Designing a minibinder for the Micromonospora head-to-tail stopper

The target was the head-to-tail stopper from Micromonospora, possibly a single domain of it.

Target sequence: MRYPDTVTVLRQTTADEYGNPGSGPHAPAGTWPGFLTGETVFAPPDADVQRGDRLVIGADTYDVEGDPARLRSPSRTVLTRVAVRLRRR

Starting binder sequence: QEEEEEVEALIRRFRRFVRRNAKSILRGPSAGSSAEVDRQLAEFIDEAADILRANRNAKRVLRRLLREFEEEFPEDDAAEQLIQFLLAPLISW

Predicted starting complex, target first:
Amino acid sequence: MRYPDTVTVLRQTTADEYGNPGSGPHAPAGTWPGFLTGETVFAPPDADVQRGDRLVIGADTYDVEGDPARLRSPSRTVLTRVAVRLRRR
Amino acid sequence: QEEEEEVEALIRRFRRFVRRNAKSILRGPSAGSSAEVDRQLAEFIDEAADILRANRNAKRVLRRLLREFEEEFPEDDAAEQLIQFLLAPLISW
């Protein structure tokens, strides 16, 4: 497959170190192949990327904007497209 | 001969579609991309995959066209990079 990038997904944990729900730090939730171009990441149809995730690609971290799009034909999902915004280091 | 011409026409039509819609495709849903464009993109990929899987000559045509397209545009042309990304895997199927 011609995905040139490796995408590490960071997902917000359900609790922080004080037990507060929904406020925990982002932690690794999986690694997927991908293709970063412009403000978009393309990924396999089964890539588990969700709203609120962060993506680490190379030395950079990106915020996922909105819900990932699953591009579907009548027979199957063909591709995942993720809008992203670069986070300042 | 006629099959090869039909395959070339399909691939060039797909390339025109991608180039015409590149801004929408590359900016994602938060930038106003159309669900209709996404569906058409997926349907083209599926149709091309079916044809190319069944036909060795179609793969040869695609390989030639991808080389031709690459020579026409600089390596940093985003629309052409997208076209290569979408079509090149079909050769391996």
């Amino acid at each position: 497959m011609r995905y040139p990038d490796t995408v590490t997904v960071l997902r917000q944990t359900t609790a922080d170190e004080y037990g507060n729900p929904g406020s925990g730090p982002h932690a690794p939730a999986g690694t997927w192949p991908g293709f970063l171009t412009g403000e978009t990441v393309f990924a396999p149809p089964d890539a588990d990327v969700q709203r609120g995730d962060r993506l680490v690609i190379g030395a950079d971290t990106y915020d996922v904007e909105g819900d990932p799009a699953r591009l579907r034909s009548p027979s199957r999902t063909v591709l995942t497209r993720v809008a992203v915004r670069l986070r300042r280091r | 001969q006629e099959e090869e011409e039909e395959v070339e026409a399909l691939i060039r039509r797909f390339r025109r579609f991608v180039r015409r819609n590149a801004k929408s495709i590359l900016r994602g849903p938060s930038a106003g991309s159309s669900a209709e464009v996404d569906r058409q993109l997926a349907e083209f990929i599926d149709e091309a995959a079916d044809i190319l899987r069944a036909n060795r000559n179609a793969k040869r045509v695609l390989r030639r066209l991808l080389r031709e397209f690459e020579e026409e545009f600089p390596e940093d042309d985003a629309a052409e990079q997208l076209i290569q990304f979408l079509l090149a895997p079909l050769i391996s199927w």

All structures and binding effects described here were computed, and none has been tested by experiment.

Candidate 1. The binder's replacements were Leu26 to Val in helix 1 and Ala88 to Arg in helix 4. Leu26 had rested on target Phe42, with a backbone hydrogen bond to Thr40, while Ala88 had no lasting contact. A predicted gain made this the working design. Val26 kept both interactions and added target Thr37, and the backbone of binder Ile25 bonded to target Arg81. Arg88 found no partner. The compact valine may have fitted the target's strands better, though neither replacement was tested alone.

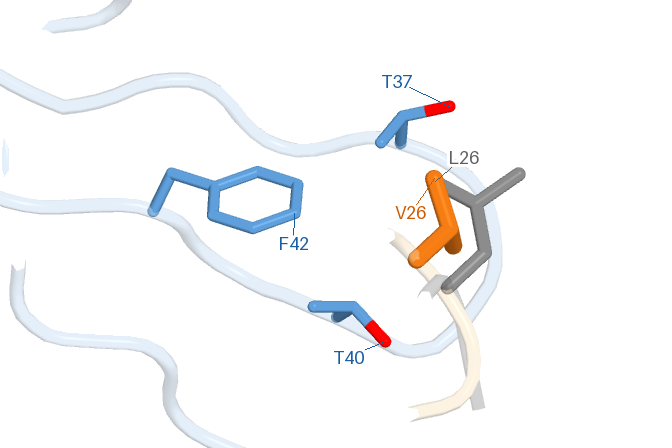
Binder Leu26 to Val, with the old side chain gray, the new one orange, and target Thr37, Thr40 and Phe42 blue. Here and below, any dashes link polar atoms that lie close in one sampled model; the text follows the consensus of the predictions, so the two can differ.

Candidate 2. Binder Ile25 to Leu was paired with Gln81 to Leu. Ile25 had touched target Phe42 and Arg81, and Gln81, in helix 4, had lain against Met1 and Phe35. The predicted loss was large. Leu25 only grazed the target, and Leu81 retained just Phe35. New contacts at binder positions 26, 27 and 29 apparently did not compensate.

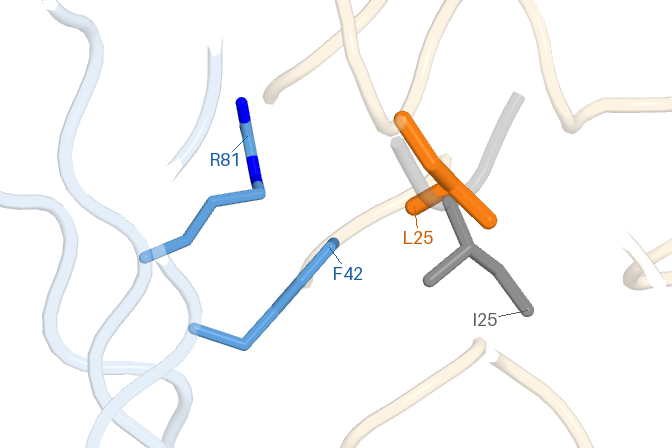
Binder Ile25 to Leu, beside target Phe42 and Arg81.

Candidate 3. The same binder positions changed, Ile25 to Glu and Gln81 to Lys, next to target Phe42 and Phe35 respectively. A large predicted loss followed, and the complex could not be modeled reliably. Charged groups are costly to bury against aromatic rings, which may explain it.

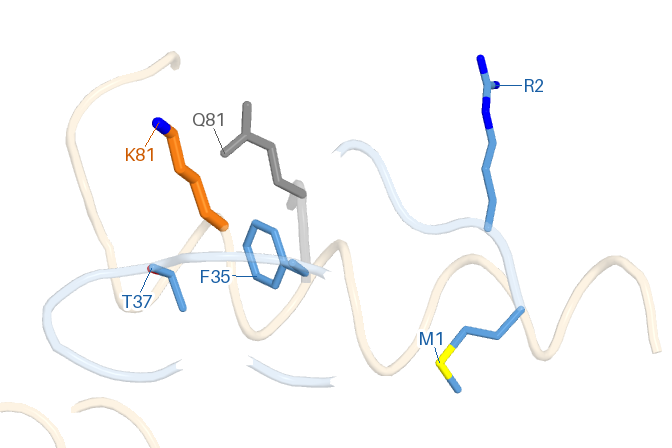
Binder Gln81 to Lys, with target Met1, Arg2, Phe35 and Thr37.

Candidate 4. The binder took Pro29 to Glu and Glu75 to Pro in loops, and Leu41 to Lys and Ala49 to Phe in helix 2. The old residues had only brushed the target: Pro29 at Arg81, Glu75 at Arg2, Leu41 at Leu71 and Leu79, and Ala49 at Arg76. Together they brought a large predicted loss. No dependable binding position emerged. Lysine beside two leucines, added bulk and altered loop flexibility were all possible causes.

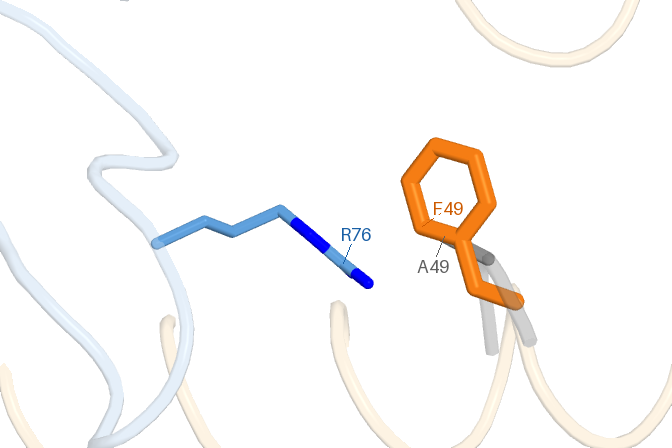
Binder Ala49 to Phe, laid onto the earlier design's pose near target Arg76.

Candidate 5. Binder Val26 to Ala came with Asp46 to Leu. Val26 had contacted target Thr37, Thr40 and Phe42. Asp46, in helix 2, had hydrogen-bonded to Ser73 and Ser75 and formed a salt bridge with Arg76. The outcome was a large predicted loss, with the binder's placement left uncertain. Leucine can supply neither charge nor side-chain hydrogen bonds, and alanine offers less packing surface, so both may have contributed.

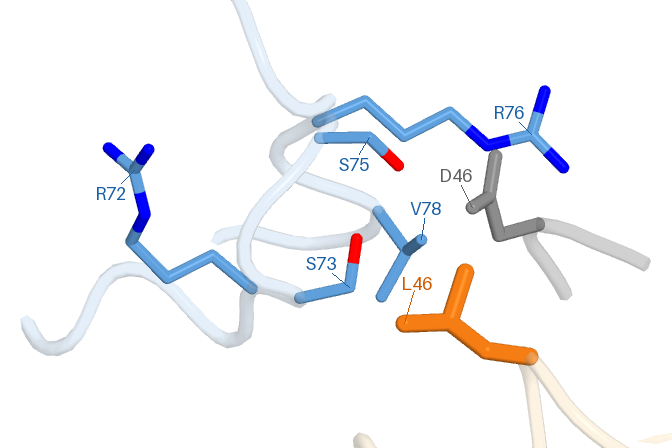
Binder Asp46 to Leu, with target Ser73, Ser75 and Arg76.

Candidate 6. The binder replacements were Ile25 to Met, Arg53 to Glu, Ala78 to Asp and Gln84 to Asn. Ile25 had contacted target Phe42 and Arg81, and Arg53 had sat near the like-charged Arg76. Ala78 had skimmed Phe35 and Thr37, and Gln84 had touched Met1. This set gave a predicted loss. Met25 made only glancing contact, and the others held no partner. Any relief of charge repulsion was probably outweighed by lost packing.

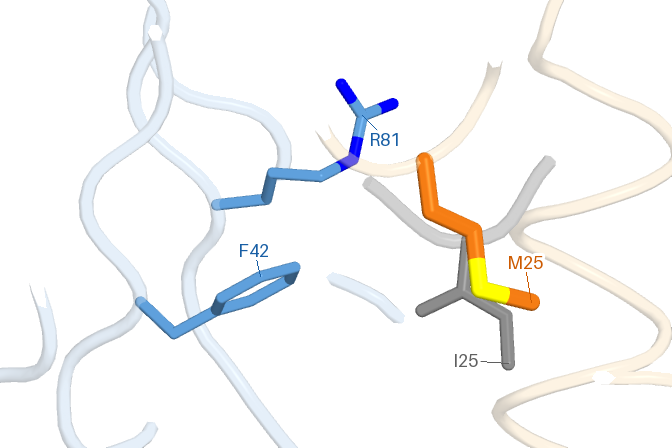
Binder Ile25 to Met, beside target Phe42 and Arg81.

Candidate 7. Binder Ile25 to Leu and Gln81 to Leu returned, joined by Glu75 to Asp and Gln84 to Asn. The old residues had met target Phe42 and Arg81, Met1 and Phe35, Arg2 (faintly), and Met1, respectively. Again the predicted loss was large. The binder shifted, and of the four only Leu25 kept a contact, its backbone bond to Arg81. Binder Val26 also left Phe42, so reduced nonpolar packing was a plausible cause.

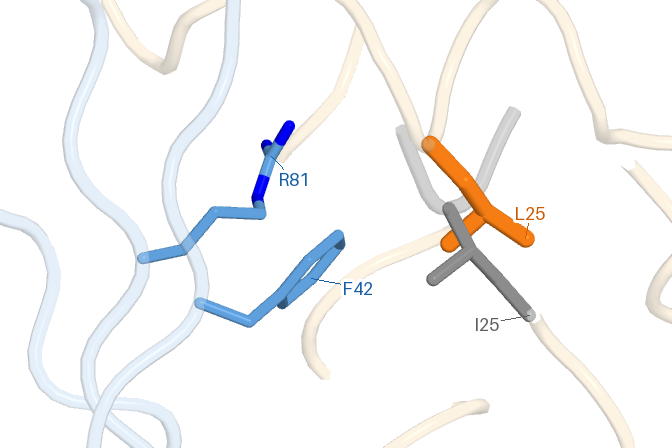
Binder Ile25 to Leu, shown with target Phe42 and Arg81.

Candidate 8. Binder helix 4 received Glu80 to Asp and Arg88 to Phe. Glu80 had scarcely reached target Met1, and Arg88 had no regular partner. The pair produced a predicted loss. Phe88 packed against target Arg2, but Asp80 held nothing and binder Gln81 lost Phe35. An added contact thus did not ensure an improvement, and the cause remained unclear.

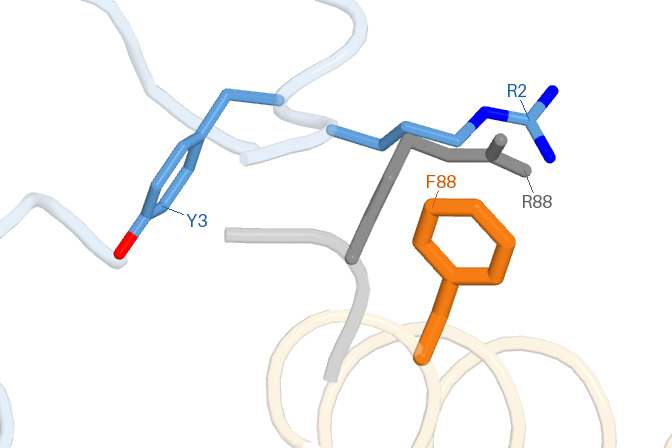
Binder Arg88 to Phe, near target Arg2 and Tyr3.

Candidate 9. Binder Val26 to Ala was combined with Arg88 to Lys. Val26 had packed on target Thr37 and Phe42 and bonded to Thr40, whereas Arg88 pointed to no steady partner. There was a large predicted loss. The binder moved, Ala26 had only a backbone bond to target Glu39, and Lys88 stayed free. Both candidates carrying Ala26 fared badly, suggesting that this position needed more nonpolar bulk.

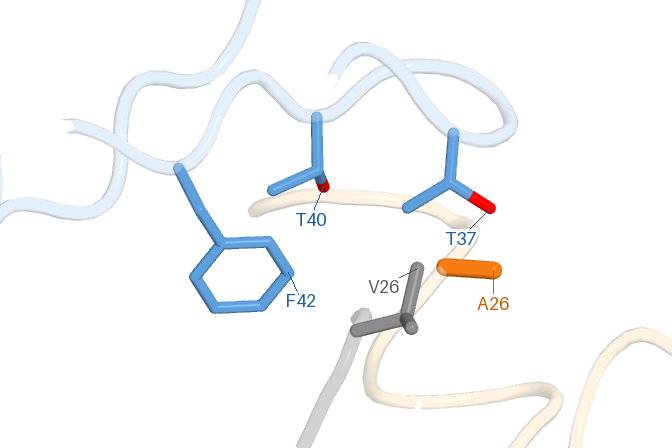
Binder Val26 to Ala, with target Thr37, Thr40 and Phe42.

Candidate 10. The binder carried Ile25 to Leu, Gln40 to Glu, Pro89 to Ala and Trp93 to Asp. Ile25 had contacted target Phe42 and Arg81, and Trp93 had grazed Arg76. Gln40 and Pro89 had no lasting contacts at this stage. The result was a predicted gain, and all four entered the working design. In a shifted pose, Ala89 packed on target Met1, and the backbones of binder Ser24 and Val26 bonded to Arg81 and Glu39. Leu25 touched only lightly, Glu40 and Asp93 had no partners, and binder Asp50 lost its salt bridge to Arg76. Removing proline may have regularized helix 4, but no single replacement could be credited.

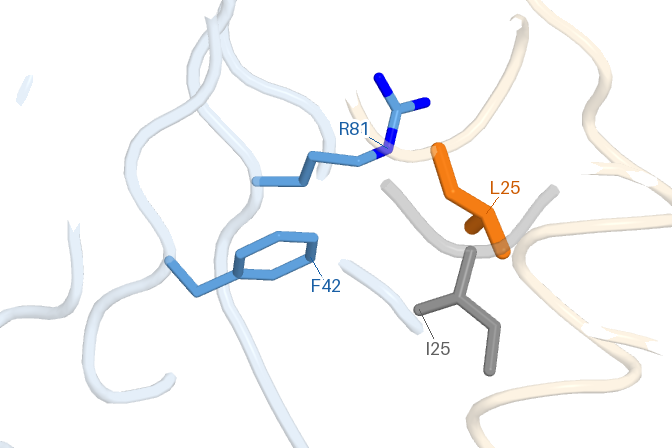
Binder Ile25 to Leu, next to target Phe42 and Arg81.

Candidate 11. Binder Arg39 to Glu accompanied Phe85 to Leu. Arg39, in helix 2, had just reached target Arg72, while Phe85, in helix 4, had nestled against Tyr3, Pro4 and Phe35. A large predicted loss resulted, without a trustworthy model of the complex. Leucine probably covered this ring-rich patch less well, although the charge reversal could also have mattered.

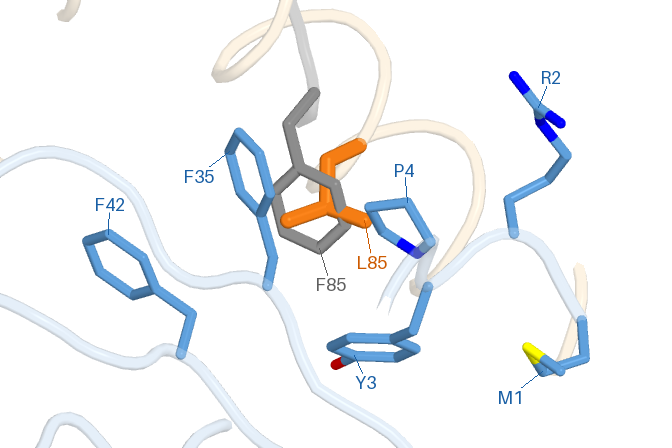
Binder Phe85 to Leu, with target Tyr3, Pro4 and Phe35.

Candidate 12. Two residues in binder helix 2 grew, Asp38 to Glu and Ala42 to Val. Asp38 had touched target Leu71 and formed a salt bridge with Arg81. Ala42 had fitted against Leu71, Arg72 and Ser73. The predicted loss was large. Glu38 kept the bridge but left Leu71, Val42 touched only Leu71, and binder Leu41 and Glu43 lost their packing. The extra bulk likely pushed the helix off a close fit.

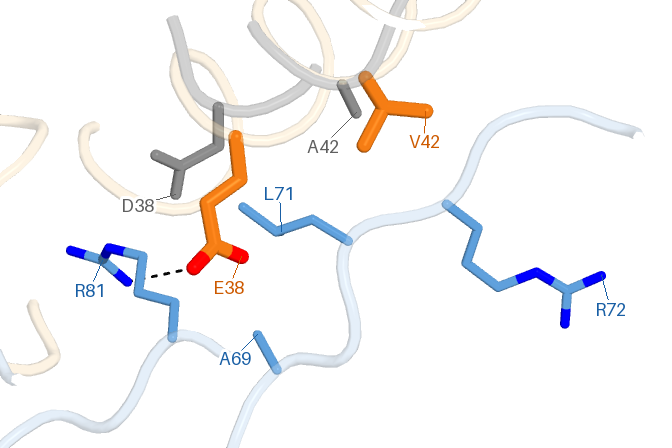
Binder Asp38 to Glu and Ala42 to Val, with the old binder laid onto the new pose near target Leu71, Arg72 and Arg81.

Candidate 13. Binder helix 1 took Leu25 to Met and Arg27 to Lys. Leu25 had brushed target Thr40, Phe42 and Arg81, and Arg27 had brushed Glu39 and Thr40. This led to a predicted loss. Met25 made a backbone bond to Thr40, and Lys27 stayed marginal. Binder Ser24, Glu43 and Ala78 each lost a contact, perhaps through a small change in seating.

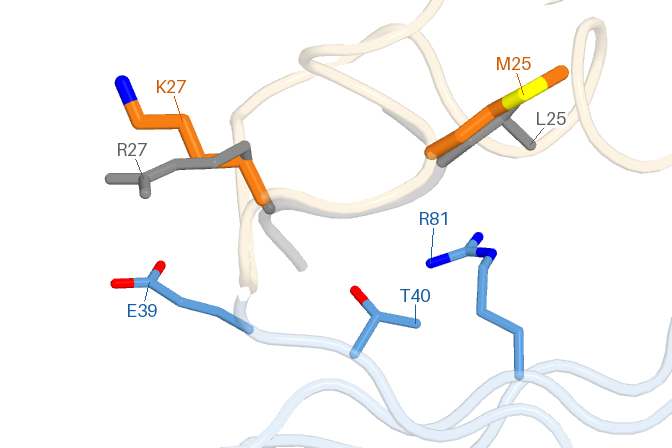
Binder Leu25 to Met and Arg27 to Lys, with target Glu39, Thr40 and Arg81.

Candidate 14. Binder Ile45 to Thr in helix 2 went with Leu82 to Glu in helix 4. The old side chains had rested on target Val78 and Phe42, respectively. The candidate suffered a large predicted loss and had no reliable placement. Making two hydrophobic contacts polar probably weakened the interface, and possibly the binder's own core.

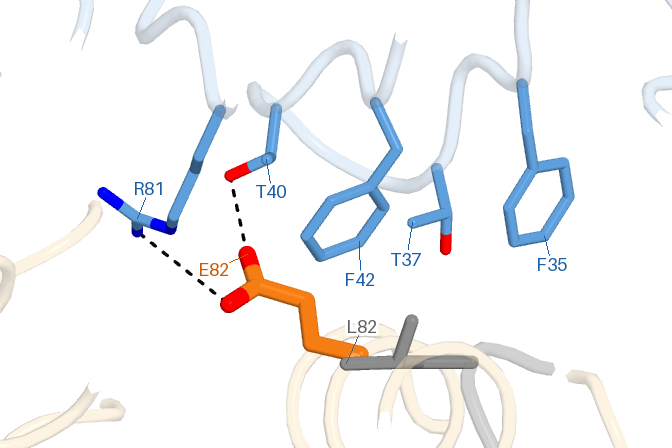
Binder Leu82 to Glu, with target Phe35, Thr37 and Phe42.

Candidate 15. The binder replacements were Leu52 to Phe in helix 2 and Gln81 to Leu. Leu52 had no steady target contact, and Gln81 had by then been hydrogen-bonding to target Thr37. With a predicted gain, this became the working design. Phe52 stayed clear of the target and Leu81 merely grazed Phe35 and Thr37, so contacts did not explain the gain. Leu25 and Leu81 had accompanied large losses in candidates 2 and 7, suggesting that their effect depended on the surrounding sequence.

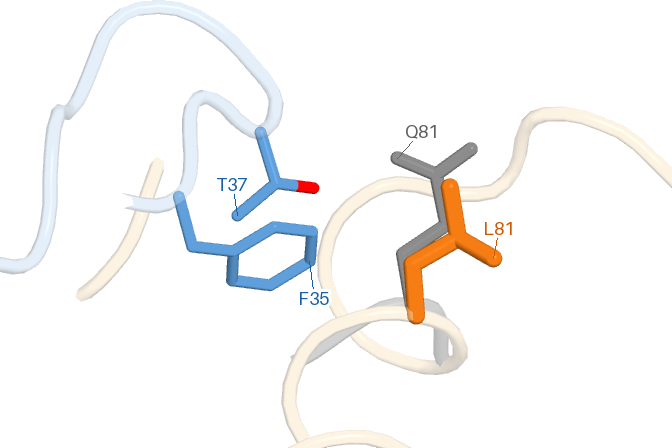
Binder Gln81 to Leu, beside target Phe35 and Thr37.

Candidate 16. The binder received Leu25 to Phe, Leu81 to Tyr, Leu82 to Phe and Phe85 to Tyr. Leu25 had a backbone bond to target Thr40, and Leu81 had skimmed Phe35 and Thr37. Leu82 had packed on Phe42, and Phe85 on Met1, Tyr3, Pro4 and Phe35. The predicted loss was large, and no convincing complex formed. Four larger side chains may have overcrowded the interface.

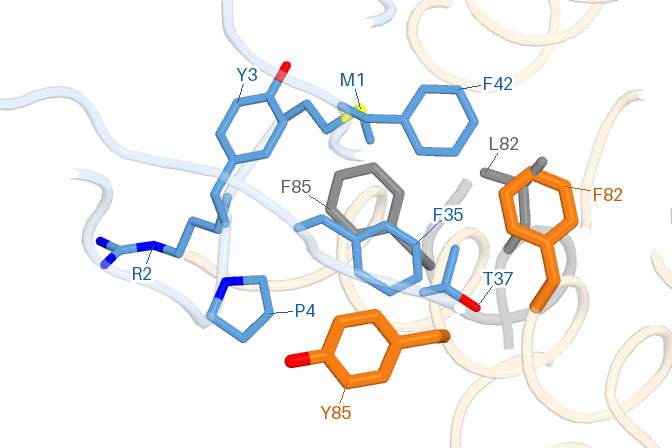
Binder Leu82 to Phe and Phe85 to Tyr, with target Tyr3, Pro4, Phe35 and Phe42.

Candidate 17. Binder Asp38 to Asn was paired with Gln84 to Asn. Asp38 had touched target Leu71 and bridged to Arg81, while Gln84 no longer had a partner. A large predicted loss ensued. Asn38 kept Leu71 but offered Arg81 only a hydrogen bond, Asn84 stayed free, and binder Val26 lost Phe42. The missing charge was a likely cause, though Asn84 had also appeared in two earlier losses.

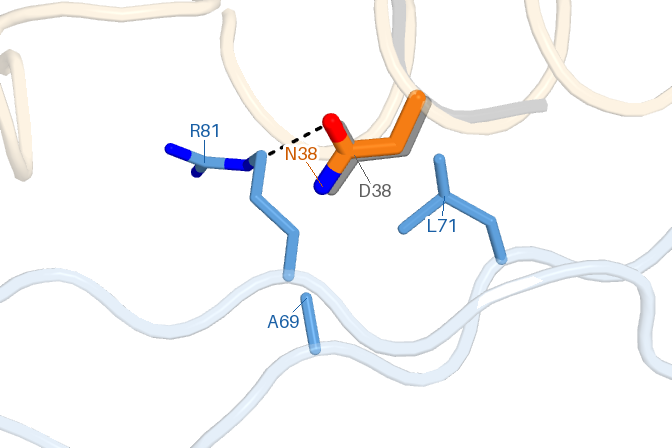
Binder Asp38 to Asn, with target Ala69, Leu71 and Arg81.

Candidate 15 was the best overall, with a confidently modeled interface and a large predicted gain over the start. It combined the replacements of candidates 1, 10 and 15.

Final binder sequence: QEEEEEVEALIRRFRRFVRRNAKSLVRGPSAGSSAEVDRELAEFIDEAADIFRANRNAKRVLRRLLREFEEEFPEDDAAELLIQFLLRALISD

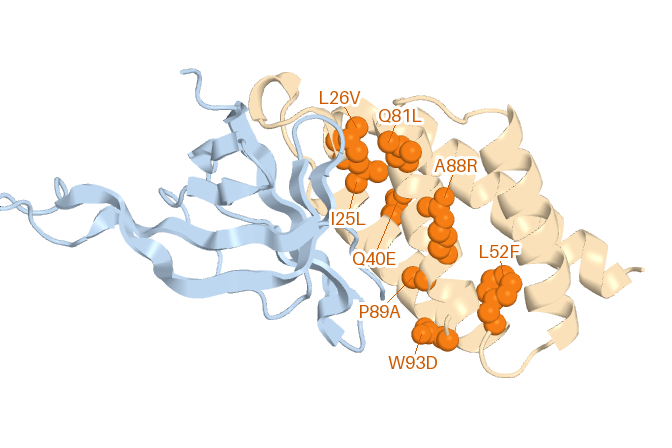
The final complex, with the target pale blue, the binder pale orange, and side chains that differ from the start as orange spheres.

The predictions favored a binder with nonpolar side chains of fitting size: Val26 and Leu82 on target Phe42, Ile45 on Val78, and Phe85 on Met1, Tyr3, Pro4 and Phe35. In helix 2 they favored a small Ala42 against target Leu71 to Ser73, flanked by two short acids, Asp38 for Arg81 and Asp46 for Ser73, Ser75 and Arg76. Binder residues 24 to 26 added backbone bonds to target Arg81, Thr40 and Glu39. The changes to avoid, each judged only in combination with others, were shrinking Val26 or Phe85, enlarging Asp38 or Ala42, neutralizing either aspartate, and placing charges or several bulkier rings against the target's hydrophobic patches.